Scientist: The target is an HPt domain-containing protein.

Its sequence: MSVHLDYSVLSTLQEVMEDEYPTLLDVFFKDSEQRLSQMRLALEPHGPDLETLSLNAHSFKGSSSNMGALRLSELCRELEERARQQQSAGLEELIGRIASEYATIRRLFDAERQFFVS

The starting minibinder: GPALRQVDKLAKTLQARAKKADGNPADRKEIKRLLKLSFKLIRRLKKGGLTDEQFTAVIRITNFLLTAIDLIISNIEKAAAQ

The two are predicted to dock like this:
């Protein structure tokens, strides 16, 4: 089992979605990149917008988990929890780790797409 | 099951709301794309033969898609109310 992706989840989605699986990936990528953008914008100079962070982390946690990206989902869970507890220390670093894990996931999905499409 | 009835009802509700919302061409195209995916998943769920784990995974993705649709429609409706 991949450290980054749960391929049993992805195998189910590929089987059910058939030729629409690449479209599902594009929907996930668009949503994920919007969540990351909102998280970065929430890091305001006067203090983070904790509500925006919590809402986006919650949503990204769910969508990441649904796509088998369990490490990404756990990082989002940690961000959601810190924001809900008003723990503003280290949020930029944690968002950086989320962005890095997403970049890894994106590369893995792009490689997977080549393998199953071509 | 109750989860399948819920996503089926929500998808049909969102489809009807989308027809009334009269969004711009880009929003209408995206809603159509997401609904097509959602109904494909709902049809697969109705067909049966999925394990409990597989069924849960597909329900969760269906809900993700329907939430994305709801957000687009809600933004269209909000803009029209101004």
């Amino acid at each position: 089992m991949s450290v980054h992706l749960d391929y049993s989840v992805l195998s189910t989605l590929q089987e059910v979605m058939e030729d629409e699986y690449p479209t599902l990936l594009d929907v996930f990528f668009k949503d994920s990149e919007q969540r990351l953008s909102q998280m970065r914008l929430a890091l305001e100079p006067h203090g983070p917008d904790l509500e925006t962070l919590s809402l986006n982390a919650h949503s990204f946690k769910g969508s990441s988990s649904n796509m088998g990206a369990l490490r990404l989902s756990e990082l989002c869970r940690e961000l959601e929890e810190r924001a809900r507890q008003q723990q503003s220390a280290g949020l930029e670093e944690l968002i950086g780790r989320i962005a890095s894990e997403y970049a890894t996931i994106r590369r893995l999905f792009d490689a997977e797409r080549q393998f199953f499409v071509s | 099951g109750p989860a399948l009835r819920q996503v089926d009802k929500l998808a049909k509700t969102l489809q009807a709301r989308a027809k009334k919302a009269d969004g711009n061409p880009a929003d209408r195209k995206e809603i159509k794309r997401l609904l097509k995916l959602s109904f494909k998943l709902i049809r697969r769920l109705k067909k049966g033969g999925l394990t409990d784990e597989q069924f849960t995974a597909v329900i969760r993705i269906t809900n993700f898609l329907l939430t994305a649709i709801d957000l687009i429609i809600s933004n269209i409706e909000k803009a029209a109310a101004q």

All structures and outcomes here are model predictions, not experimental results.

The first trial changes the binder's K to M at position 40, in helix 2, and A to R at position 57, in helix 3. K40 lies against target M17 and E20 and pairs with E18, while A57 grazes target L13. Is the binder improved?

Colleague: It appears not; predicted binding worsens. M40 keeps the packing but loses the salt bridge, and R57 reaches target V9. The binder's K36 also loses its bridge to target E20, so weaker charge pairing may contribute.

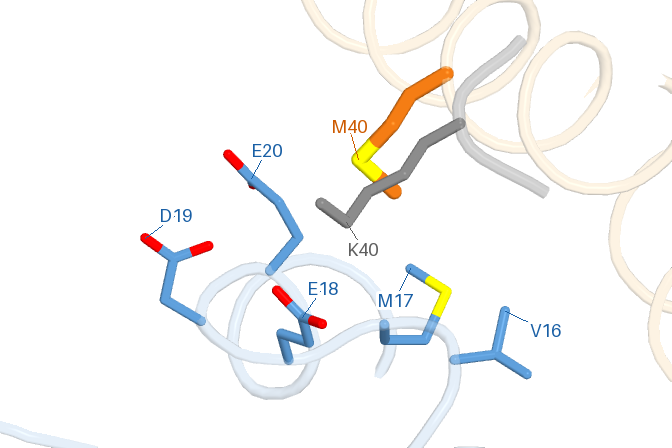
K to M at position 40 near target M17, E18 and E20, with the old side chain gray, the new one orange and target residues blue. The close-ups each come from a single predicted structure, whose polar contacts are dashed; the description keeps to bonds found in a majority of the models.

Scientist: Next come L to Y at position 34 and R to L at position 44. These helix 2 residues touch target V27 and V16, respectively. What is the net effect?

Colleague: Essentially none is predicted. Y34 adds target T23, while L44 only brushes V16. Gains and losses may cancel.

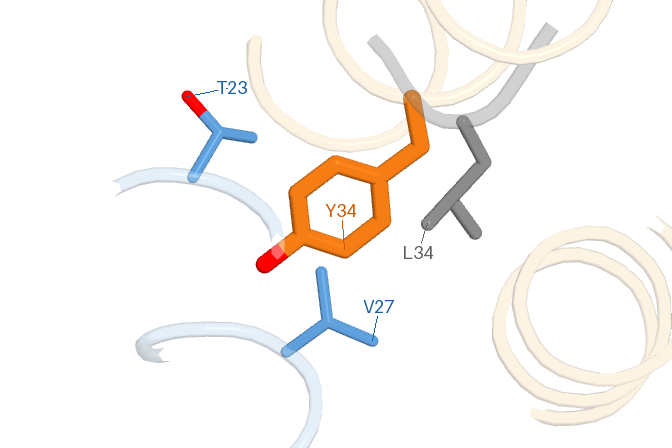
L to Y at position 34, beside target T23 and V27.

Scientist: How would you categorise E to L at position 30 with R to P at position 44? In helix 2, E30 forms a salt bridge with target K30, and R44 rests on target V16.

Colleague: Affinity-reducing, by prediction. L30 cannot pair with the lysine, and P44 has no stable contact. Proline may also disturb the helix.

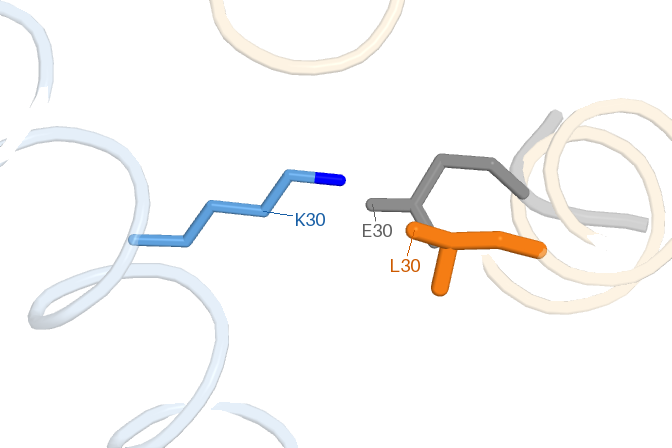
E to L at position 30, opposite target K30.

Scientist: In helix 3, Q54 touches target T12, and R60 lies against target N66 with a backbone hydrogen bond. Do Q to E at position 54 and R to Y at position 60 help?

Colleague: Apparently not; modelled binding is far worse. E54 still touches T12 but brings negative charge near target E15, probably causing repulsion. Y60 meets N66 without the hydrogen bond. Either substitution could be responsible.

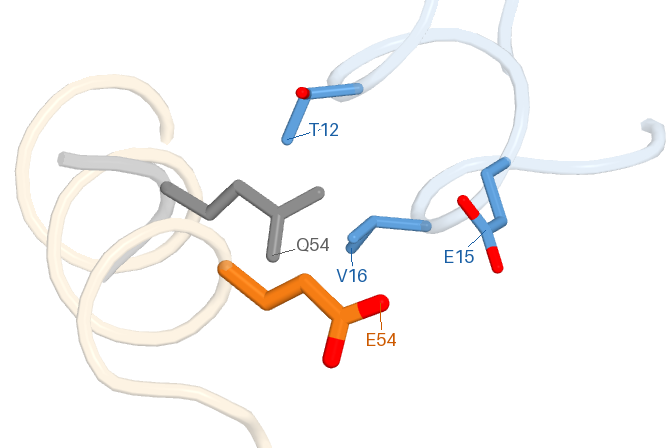
Q to E at position 54, with target T12, E15 and V16.

Scientist: What is the net effect of Q to V at position 54 and I to Q at position 61? Q54 meets target T12, while I61, also in helix 3, sits among target L13, L24, N66 and M67.

Colleague: A large predicted loss. V54 retains T12, but Q61 keeps only the two leucines. A polar amide probably suits that greasy patch poorly.

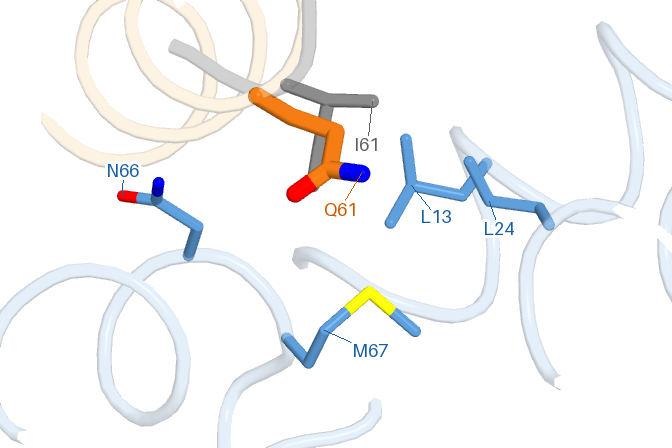
I to Q at position 61, among target L13, L24, N66 and M67.

Scientist: Categorise Q to K at position 54, beside target T12, with F to N at position 64. F64, in helix 3, contacts target V27, D31 and S63.

Colleague: Strongly affinity-reducing in the model. K54 gains a salt bridge to target E15, but N64 retains only S63. Losing the ring's packing likely outweighs the new charge pair.

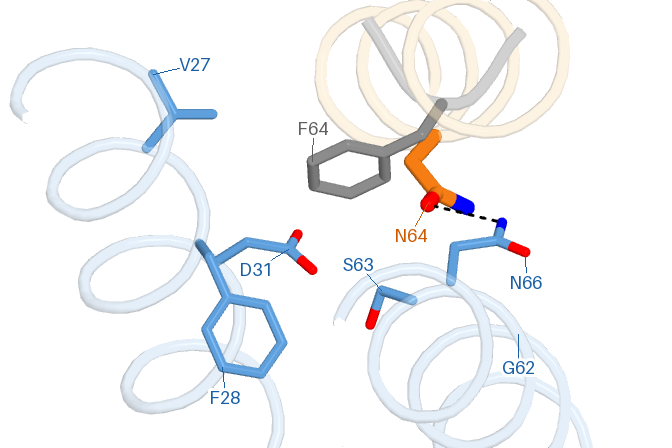
F to N at position 64, near target V27, D31 and S63.

Scientist: Is the binder improved by Q to R at position 54 and R to Q at position 60, replacing the residues against target T12 and N66?

Colleague: It appears not; predicted binding hardly changes. R54 hydrogen-bonds to T12 and pairs with target E15, while Q60 scarcely reaches N66. One change may offset the other.

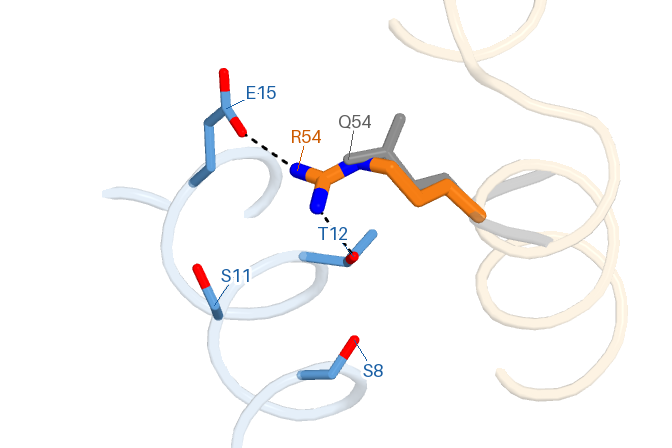
Q to R at position 54, with target T12 and E15.

Scientist: Take L to I at position 37 and F to D at position 64. L37, in helix 2, touches target M17, E20 and T23, and F64 covers target V27, D31 and S63. What is the net result?

Colleague: A large loss in predicted binding. The binder cannot be placed reliably, so its new contacts are unknown. Putting a carboxylate where the ring met acidic D31 is a plausible cause.

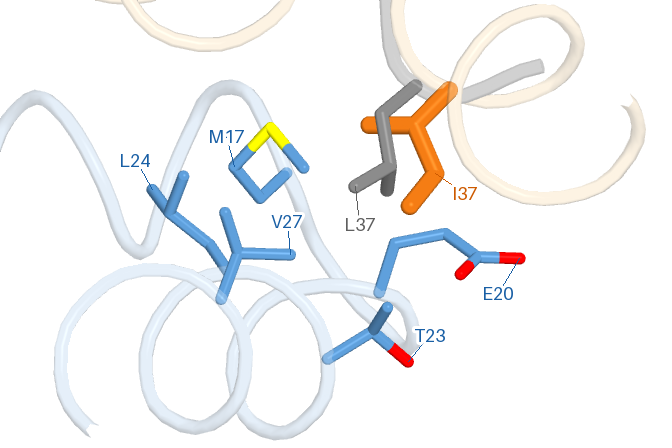
L to I at position 37, near target M17, E20 and T23.

Scientist: How do you classify L to A at position 37 with R to T at position 60? That replaces the leucine against target M17, E20 and T23, and the arginine against target N66.

Colleague: Affinity-enhancing, as computed, and this becomes the current lead. A37 keeps E20 and T23, and T60 keeps N66. The binder's R33 gains a hydrogen bond to target T23 and a salt bridge to target D26. The smaller alanine may let helix 2 settle better, though this pair alone cannot assign credit.

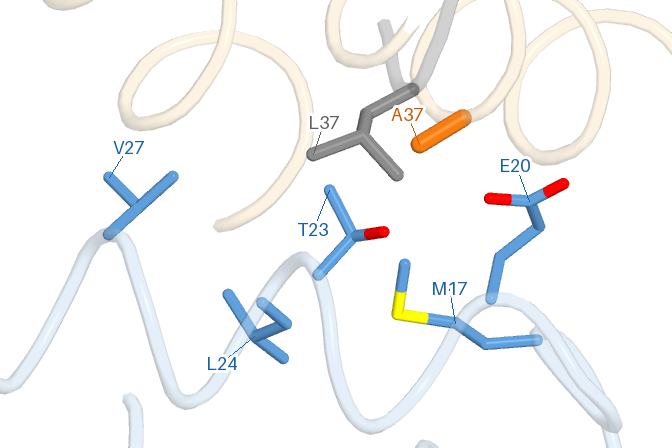
L to A at position 37, beside target M17, E20 and T23.

Scientist: On that lead, what is the net effect of Q to L at position 54 and L to I at position 65? Q54 meets target T12, and L65, in helix 3, rests on target L24 and V27.

Colleague: A large computed loss. L54 moves to target E15 and V16, while I65 has no lasting contact. Isoleucine branches nearer the backbone and may fit poorly, although the change at 54 could also matter.

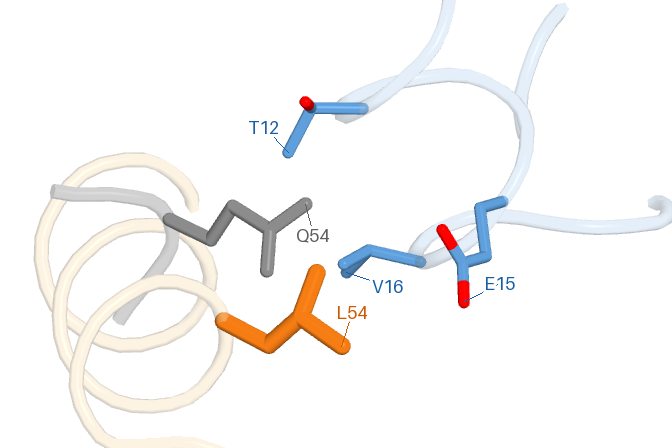
Q to L at position 54, near target T12, E15 and V16.

Scientist: Categorise F to V at position 64 alone. In the current lead, the ring touches target L24, V27, F28, D31 and S63.

Colleague: It is predicted to reduce affinity. V64 only skims target V27 and N66, and seems too short to replace the ring in this arrangement.

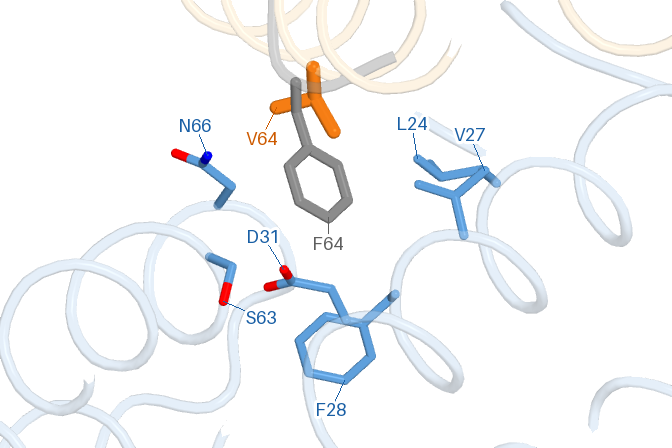
F to V at position 64, with target L24, V27, F28 and N66.

Scientist: Does F to Y at position 64, adding a hydroxyl to the ring on that same patch, improve the binder?

Colleague: It appears not; expected binding weakens. Y64 keeps the ring's contacts and hydrogen-bonds to target D31. That bond may not repay the cost of taking the hydroxyl out of water, and the binder's K40 loses its hydrogen bond to the backbone of target M17.

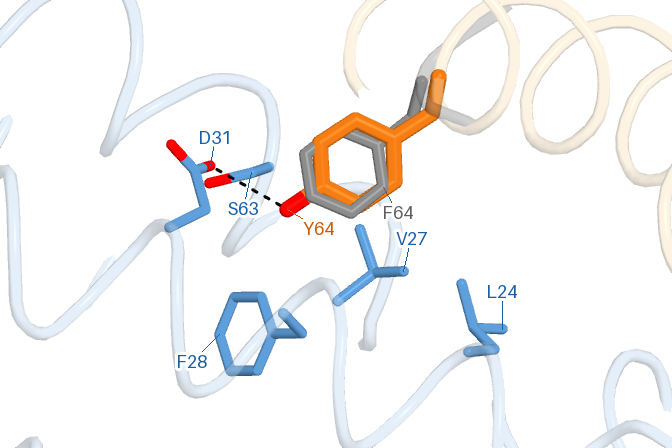
F to Y at position 64, near target F28, D31 and S63.

Scientist: T60 rests on target N66. What is the net effect of T to R at position 60?

Colleague: A predicted gain, making this the current lead. R60 also rests on N66, and Q54 gains a hydrogen bond to target T12, but the contacts offer little further explanation. Only A37 now differs from the start, which supports crediting it with the earlier gain.

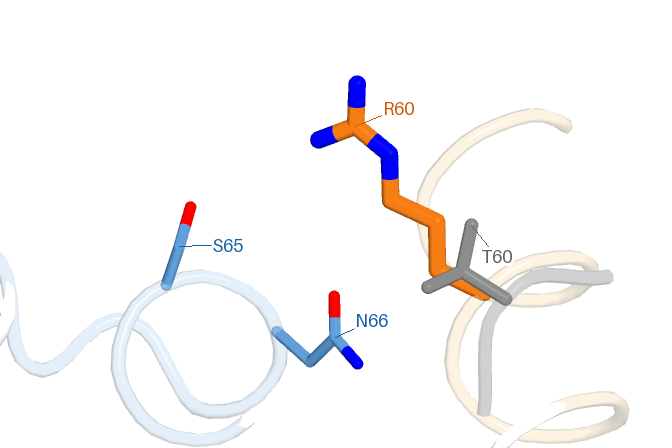
T to R at position 60, beside target S65 and N66.

Scientist: Classify V to F at position 58 with L to K at position 65. In helix 3, V58 lightly touches target T12, L13 and V16, and L65 lies on target V27.

Colleague: Strongly affinity-reducing, by prediction, with no dependable bound arrangement. Phenylalanine might crowd the interface, or lysine might put a charge against nonpolar surface.

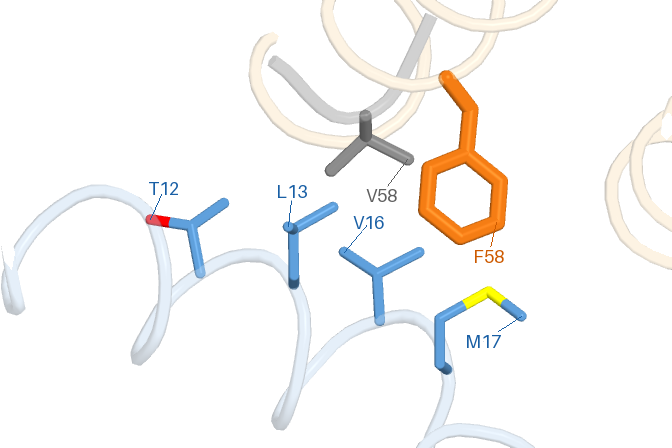
V to F at position 58, with target T12, L13 and V16.

Scientist: A37 sits against target E20. Does A to D at position 37 help?

Colleague: Apparently not; predicted binding falls sharply. D37 touches target M17 and E20, placing two negative charges close together, and R33 loses its bridge to target D26. Repulsion is the likely reason.

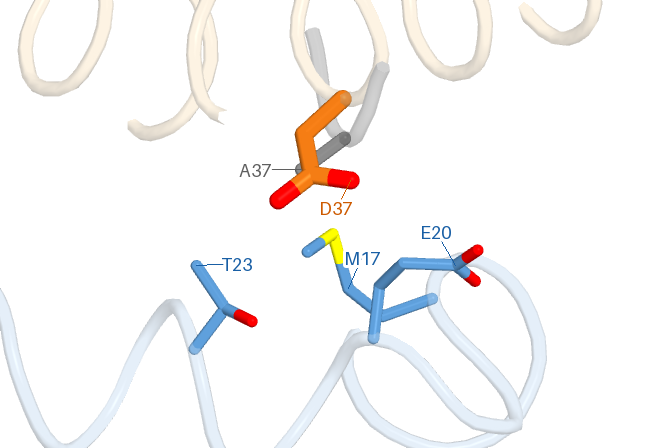
A to D at position 37, near target M17, E20 and T23.

Scientist: What is the net effect of R to P at position 60, where arginine contacts target N66?

Colleague: No real change is predicted, so R60 stays. P60 still meets N66, though Q54 loses its hydrogen bond to target T12. Neither that bond nor the positive charge seems essential, and the contacts don't explain why threonine fares worse.

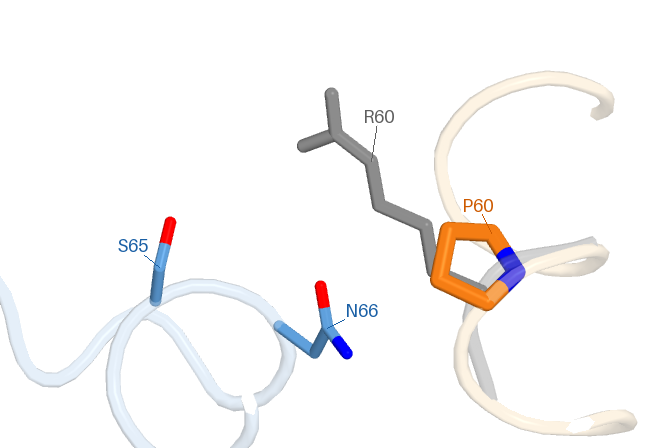
R to P at position 60, beside target S65 and N66.

Scientist: Categorise I to A at position 61 with F to V at position 64. I61 touches target L13, L24 and N66, and F64 spans target L24, V27, F28, D31 and S63.

Colleague: Affinity-enhancing in the model, so both join the current lead. The binder shifts, setting A61 against target M17 and L24, and V64 against target L24, F28 and M67. R44 hydrogen-bonds to the backbone of target V16 and Q54 to target E15, while R33 leaves target T23 and D26.

Valine alone at 64 is unfavorable in the T60 design, so shrinking both residues, a helical turn apart, may let helix 3 seat differently. No trial isolates A61.

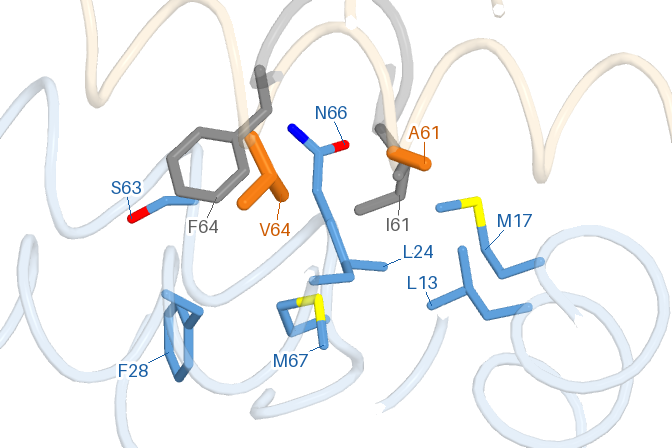
I to A at position 61 and F to V at position 64, among target M17, L24, F28 and M67.

Scientist: Is the binder improved by L to V at position 41 and A to D at position 61? L41, in helix 2, touches target M17, and A61 meets target M17 and L24.

Colleague: It appears not; predicted binding is far worse, and no trustworthy placement emerges. Burying a charge on that nonpolar patch is probably costly, and the shorter valine may also lose packing.

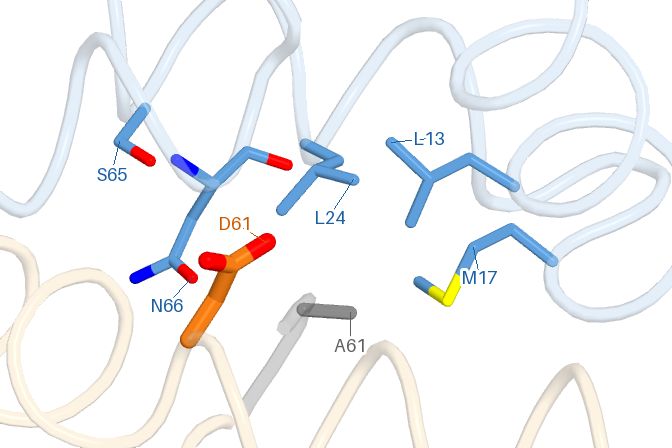
A to D at position 61, overlaid on the earlier design's pose, near target L13, M17 and L24.

Scientist: Which design is best overall?

Colleague: The one with A37, A61 and V64. Its predicted binding is far better than the start's, and its interface is modelled with confidence.

Its sequence: GPALRQVDKLAKTLQARAKKADGNPADRKEIKRLLKASFKLIRRLKKGGLTDEQFTAVIRATNVLLTAIDLIISNIEKAAAQ

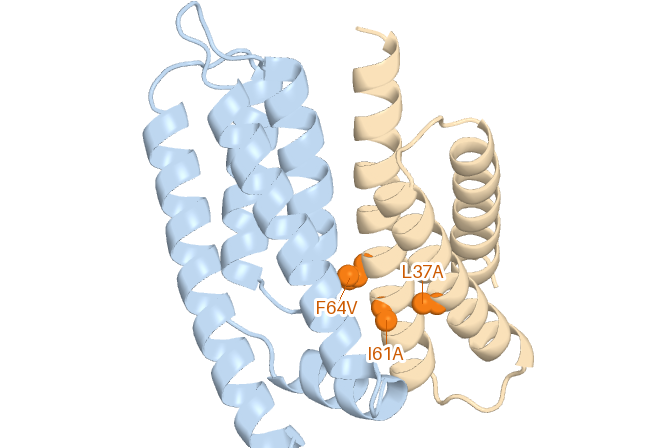
The whole final complex, with the target pale blue, the binder pale orange and side chains that differ from the start as orange spheres.

Scientist: What does this target want from a binder?

Colleague: The predictions favor a compact, nonpolar face on helix 3. A57, V58, A61, V64 and L65 cover target L13, V16, M17, L24, V27, F28 and M67, helped by L41 from helix 2. Small side chains at 61 and 64 are favored together; while 61 is isoleucine, phenylalanine does better at 64 than valine or tyrosine. Alanine is preferred at 37.

Around that core, the predicted complex uses hydrogen-bonding side chains: R44 to the backbone of target V16, E53 to target T12, Q54 to target E15, R60 to the backbone of target S65, and N75 to target Q38. L71 extends the packing to target D31, Q34 and R35.

The predictions argue against negative charge at 37, beside target E20. With less certainty, because those substitutions come in pairs, they also disfavor an acid at 54, polar or charged residues at 61 and 64, and replacing the leucine at 65.